Student: The target is a Streptomyces acetyltransferase: MRDSVRRTVRRSAVLATATAAFAALAAVPAHAATPASLCGSGYTQVDVETLRNSTTALARVHLLYNAATGYNCVVTVHTDATAGFRLPTGAWLTPKGSTTRKDQGLYGSYAGPVRAYAAGRCVSWGGMIEAGVGTYTYTSPWEHCG
The starting design is a 78-residue minibinder: QDEFPSWEEYKKYKKDFEKVLAKGGKKKDFLKVLKKIYKESKDEVAKEYYKAIKKDDEPLTEQEQKEIYKDVMFQPAP
Where do they meet?

Tutor: Every structure and binding effect here is a computed prediction, not a measurement. The binder's first helix and terminal loops lie against target G84 to P88, Q104 to L106, and E130. Its third and fourth helices meet the target's N-terminal stretch, and the fourth also reaches target G132 and V133.

Student: In the binder, loop residue F4 grazes target R86, while in helix 3, E48 rests on target V9 and I53 has no steady partner. Does F4D with E48K and I53V improve binding?

Tutor: No, predicted binding worsens. The variant cannot be placed reliably, so contacts offer no explanation.

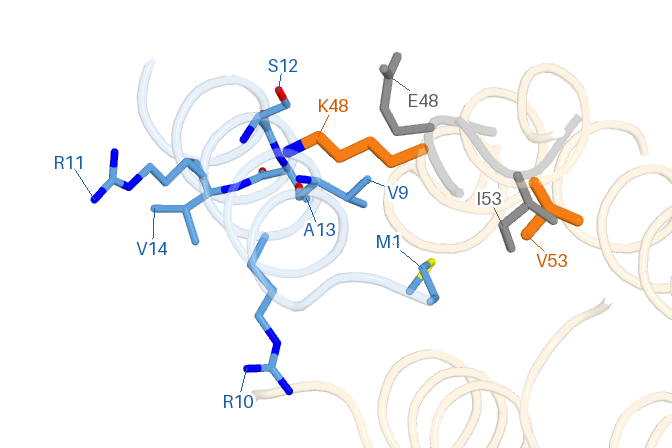
E48K and I53V overlaid on the earlier pose near target V9 and S12, with old side chains gray, new ones orange and target residues blue. The close-ups each come from a single predicted structure, whose polar contacts are dashed; the text follows the consensus of the predictions, so the two can differ.

Student: Y10 in helix 1 lies against target P88 and L106 and hydrogen-bonds to target E130. Does Y10M, with I53M, leave binding unchanged?

Tutor: No, computed binding drops, and the pose is uncertain. Losing tyrosine's ring and hydroxyl is a plausible cause, though I53M could contribute.

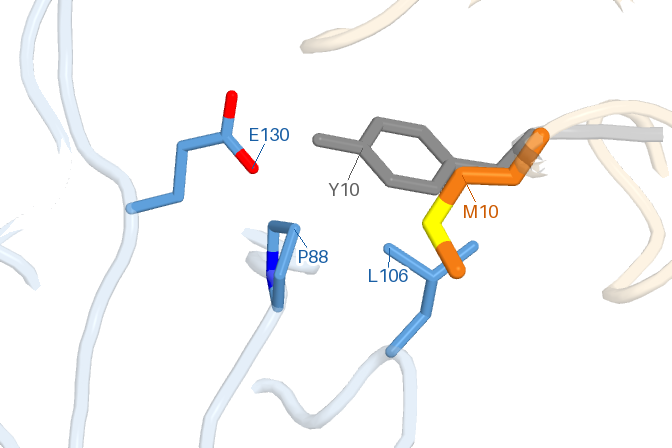
Y10M overlaid on the earlier pose beside target P88, L106 and E130.

Student: V45 in helix 3 touches target A13, and loop residue F74 touches target L87 and P88. Which binds more tightly, the start or a variant with F4D, V45T and F74N?

Tutor: Neither; the predictions look equivalent. N74 hydrogen-bonds to the backbone of target G132, but binder E3 and P5 release target R86. Gains and losses may cancel.

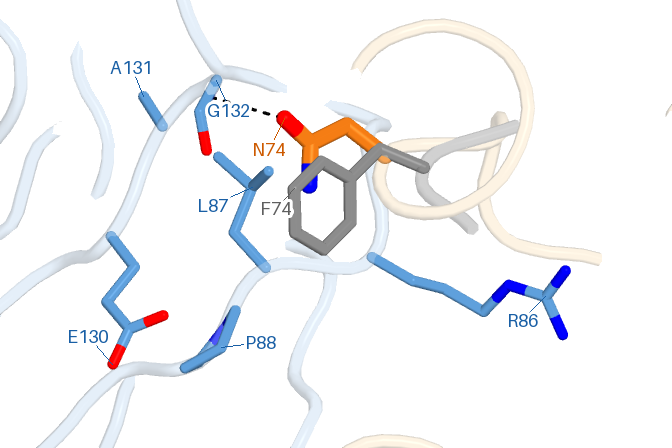
F74N among target L87, P88 and G132.

Student: E67 in helix 4 forms a salt bridge with target R6. Suppose I claim that F4K, E48D and E67D make a better binder. Do you agree?

Tutor: I disagree; it is predicted to bind worse, with no dependable pose. The shorter aspartates might reach their partners poorly, but F4K confounds that reading.

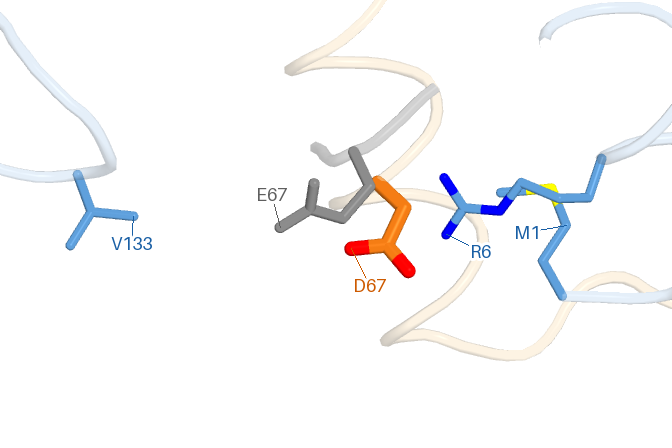
E67D near target M1, R6 and V133.

Student: Loop residue S6 brushes target L106, Y49 in helix 3 contacts target R6 and V9, and I68 in helix 4 contacts target M1. Is the S6I, Y49W, I68F version better?

Tutor: No, it is modelled as a poorer binder, with unclear placement. All three side chains grow, so crowding is possible.

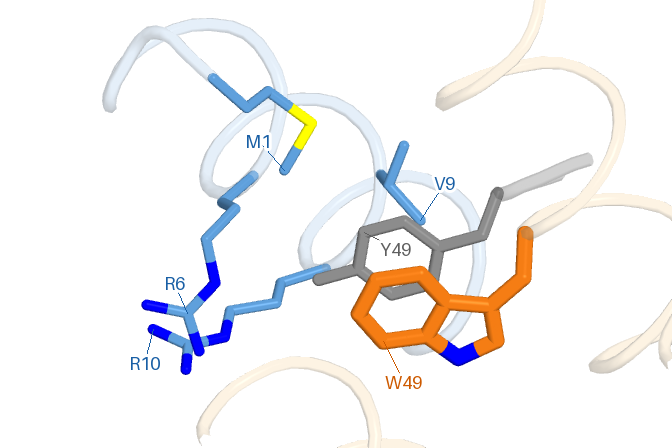
Y49W overlaid on the earlier pose by target R6 and V9.

Student: Do E48K and F74N, at the contacts with target V9, L87 and P88, strengthen or weaken the complex?

Tutor: Neither, by prediction. K48 hydrogen-bonds to target S12, while N74 keeps target L87 but loses P88. New polar contacts may just offset lost packing.

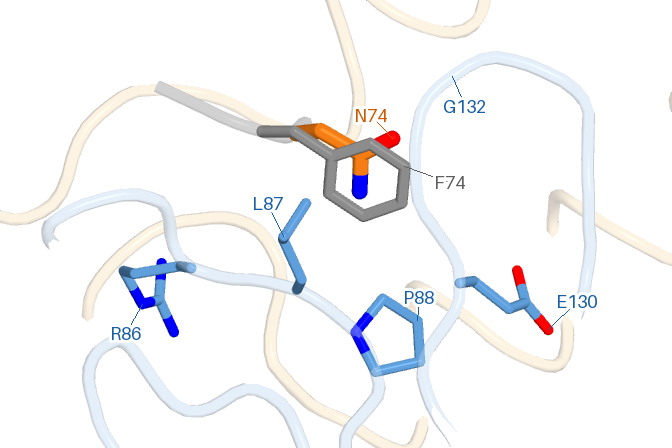
F74N beside target L87, P88 and E130.

Student: The backbone of loop residue P5 hydrogen-bonds to target R86. Does P5R, with E67K and F74V, improve binding?

Tutor: No, expected binding is worse, and no trustworthy pose emerges. New positive charges near target R86 and R6 could be repelled.

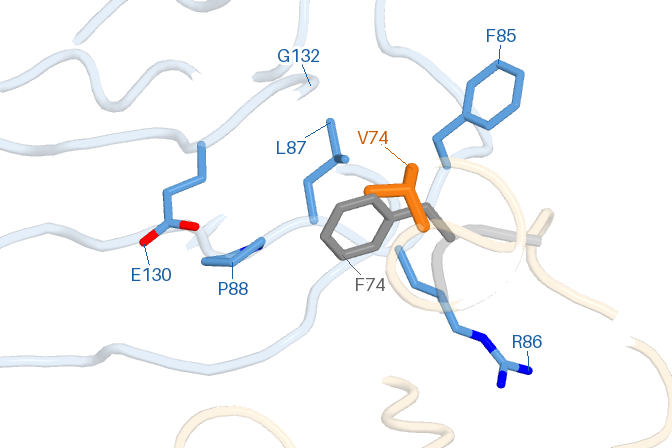
F74V near target F85, L87 and P88.

Student: Do F4L and E48H, at the positions beside target R86 and V9, leave binding unchanged?

Tutor: No, predicted binding falls. The geometry is too uncertain to say why, and the start remains the working design.

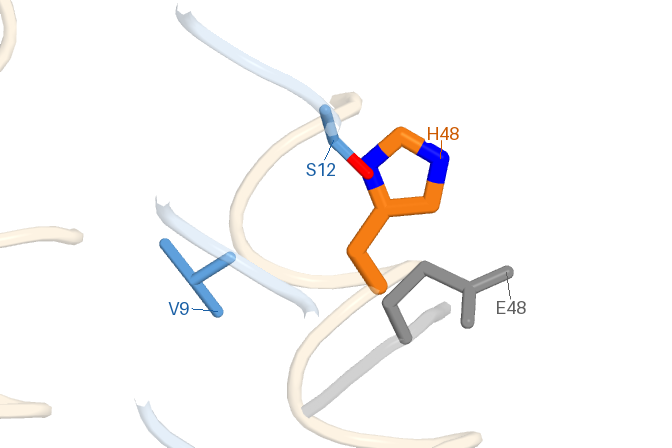
E48H with target V9 and S12.

Student: Like I53, K55 in helix 3 lacks a steady target contact. Which binds more tightly, the working design or a variant with E48K, I53V and K55A?

Tutor: The variant, as computed, so it becomes the working design. K48 lies against target V9 and S12, V53 grazes target V5, and A55 has no steady partner. E48K and I53V fare worse alongside F4D, so keeping F4, adding A55, or both may matter.

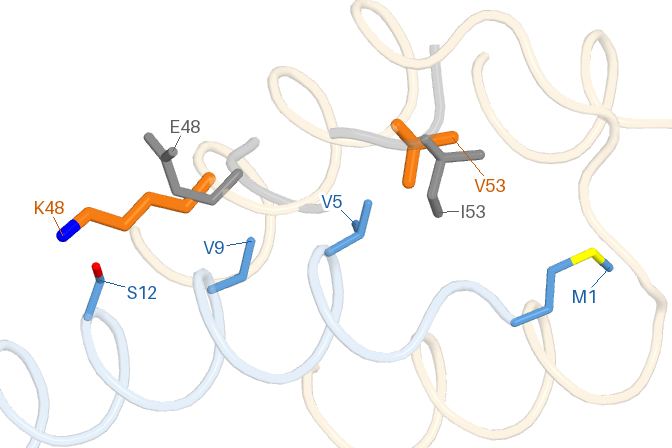
E48K and I53V near target V5, V9 and S12.

Student: E18 in helix 1 has no steady partner, and F74 now touches target L87, P88 and E130. Would you agree that E18M with F74N binds better?

Tutor: Yes, it is predicted to bind far better, and both mutations carry forward. M18 meets target V133, N74 keeps target L87 and hydrogen-bonds to the G132 backbone, and binder Y69 settles against target G132 and V133. Nonpolar cover beside a hydrogen bond probably suits this target loop. Earlier F74N variants are neutral, so the gain may need M18 or this background.

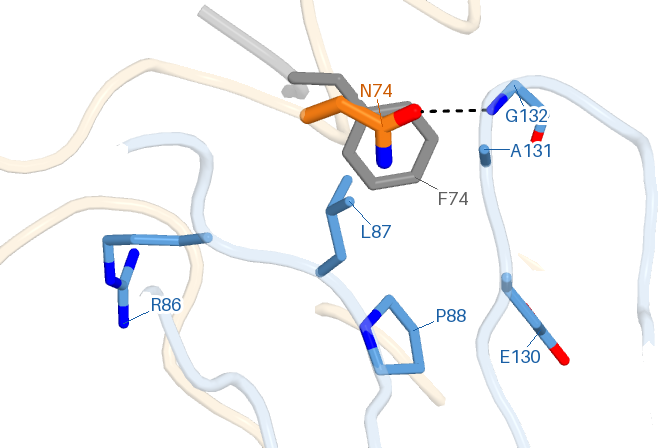
F74N beside target L87, A131 and G132.

Student: F4 now makes a backbone hydrogen bond to target R86, and loop residue P76 rests on target F85. Is the F4D, P76K version better?

Tutor: No, it is a poorer binder in the prediction. K76 still touches target F85, but binder positions 3 to 5 all lose target R86, which likely hurts.

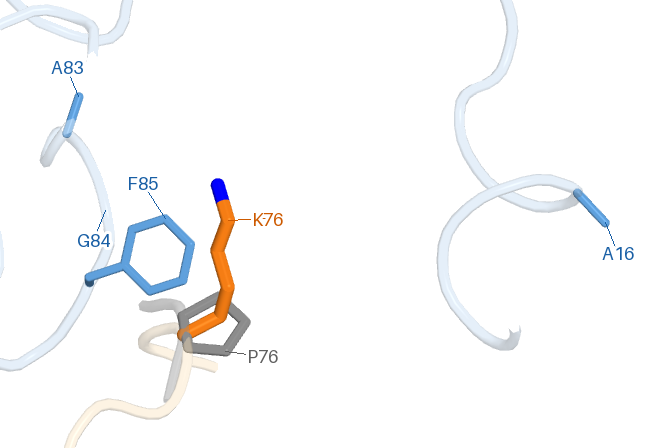
P76K near target G84 and F85.

Student: A55 brushes target M1, and N74 holds target L87 and G132. Do A55S and N74E strengthen or weaken the complex?

Tutor: They greatly weaken the modelled complex. E74 keeps both contacts and adds target A131, while elsewhere contacts are both gained and lost. That hardly explains the drop, though a charge in this snug spot may be costly.

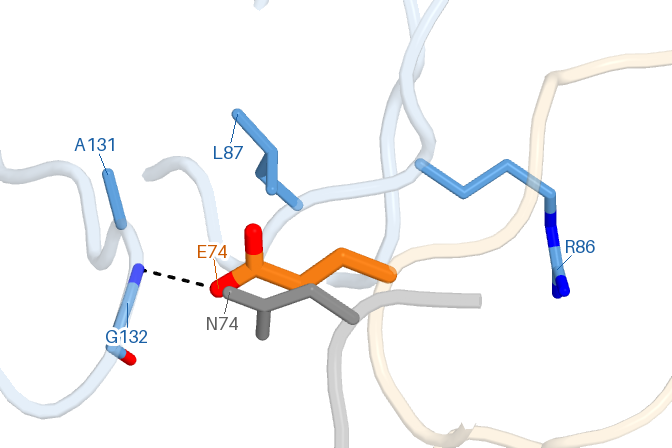
N74E among target L87, A131 and G132.

Student: Loop residue A77 touches target R86 and pairs backbones with target G84. Does A77V, with F4D and S6T, improve binding?

Tutor: No, computed binding is worse. V77 keeps those contacts and T6 only grazes the target, but binder positions 3 to 5 again release target R86. That recurring loss suggests F4D unsettles the loop.

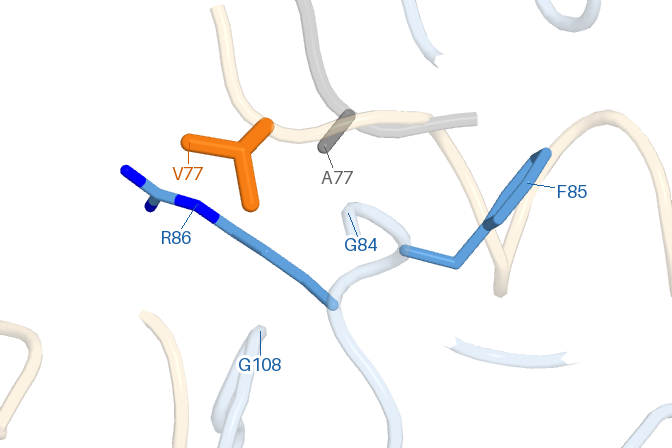
A77V beside target G84 and R86.

Student: D16, V20 and L21 in helix 1 make no steady target contact. Do D16L, V20A and L21F leave binding unchanged?

Tutor: No, expected binding goes down. Only F21 reaches the target, lightly at V133, so the contacts leave this unexplained.

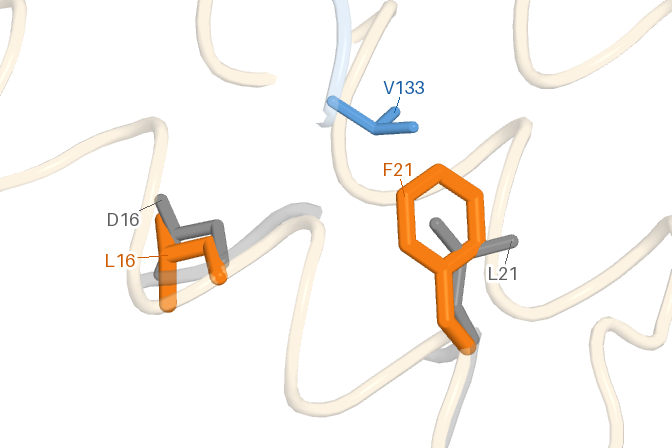
L21F and D16L with target V133.

Student: In the binder's loops, E3 forms a salt bridge with target R86, while S6 and D57 brush target L106 and M1. Which binds more tightly, the working design or a variant with E3M, S6A and D57E?

Tutor: The working design, by a large predicted margin. The variant has no reliable pose. Methionine cannot form that salt bridge, which makes E3M a suspect.

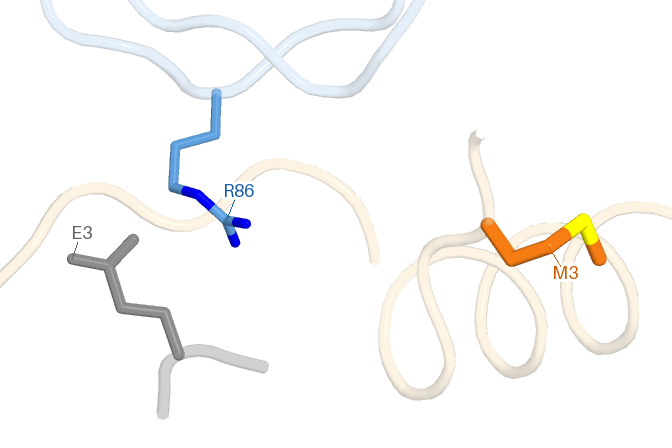
E3M overlaid on the earlier pose by target R86.

Student: K11 in helix 1 has no steady partner, and A77 still contacts target G84 and R86. Say K11Q with A77V binds better: agree or disagree?

Tutor: Agree; predicted binding improves, and this becomes the working design. V77 keeps the backbone bond and nestles against target G84, while Q11 stays free. Valine's added bulk may help, but A77V also appears in a losing variant, so neither mutation earns sole credit.

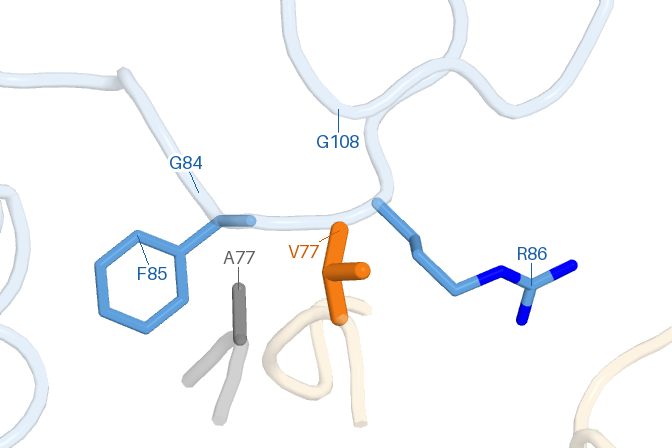
A77V near target G84, F85 and R86.

Student: Y49 now grazes target S12, A55 has no steady contact, and loop residue D56 touches target V5 and forms a salt bridge with target R10. Is the Y49I, A55I, D56Q version better?

Tutor: No, it is computed to be far poorer and cannot be placed with confidence. Removing the charge facing target R10 may contribute, as may altered packing in helix 3.

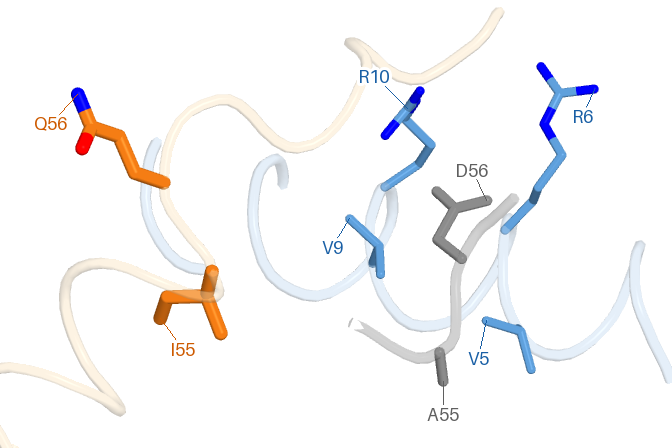
D56Q and A55I overlaid on the earlier pose near target V5 and R10.

Student: Which design is best overall?

Tutor: The one carrying K11Q, E18M, E48K, I53V, K55A, F74N and A77V. It has a confidently modelled interface and is predicted to bind far better than the start: QDEFPSWEEYQKYKKDFMKVLAKGGKKKDFLKVLKKIYKESKDEVAKKYYKAVKADDEPLTEQEQKEIYKDVMNQPVP

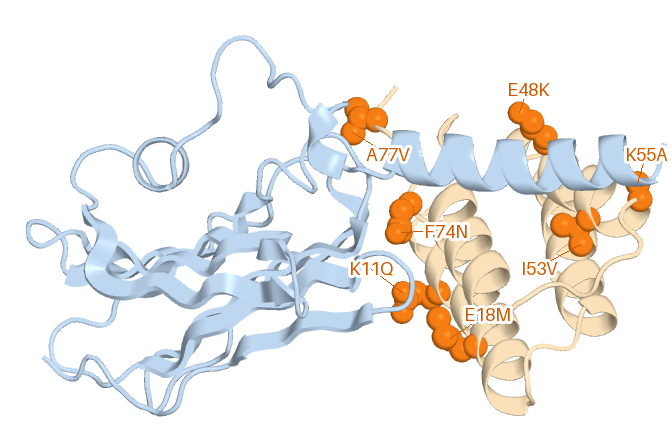
The final complex, with the target pale blue, the binder pale orange and mutated side chains as orange spheres.

Student: What does this target want from a binder?

Tutor: The predictions favor an acidic E3 and the backbone of F4 and P5 holding target R86. Aromatic W7 and Y10 cover target P88 and L106, while Y10's hydroxyl and basic K14 engage target E130. Around target G132 and V133, they favor nonpolar M18, aromatic Y69 and a neutral amide at binder position 74. The binder's tail pairs backbones with target R86 and G84 through Q75 and V77, with P76 against target F85, and acidic D56 and E64 meet target R10.

They generally disfavor replacing E3, F4 or Y10, putting an acid at 74, or neutralizing D56. Each of those mutations comes with others, so these cautions remain inferences.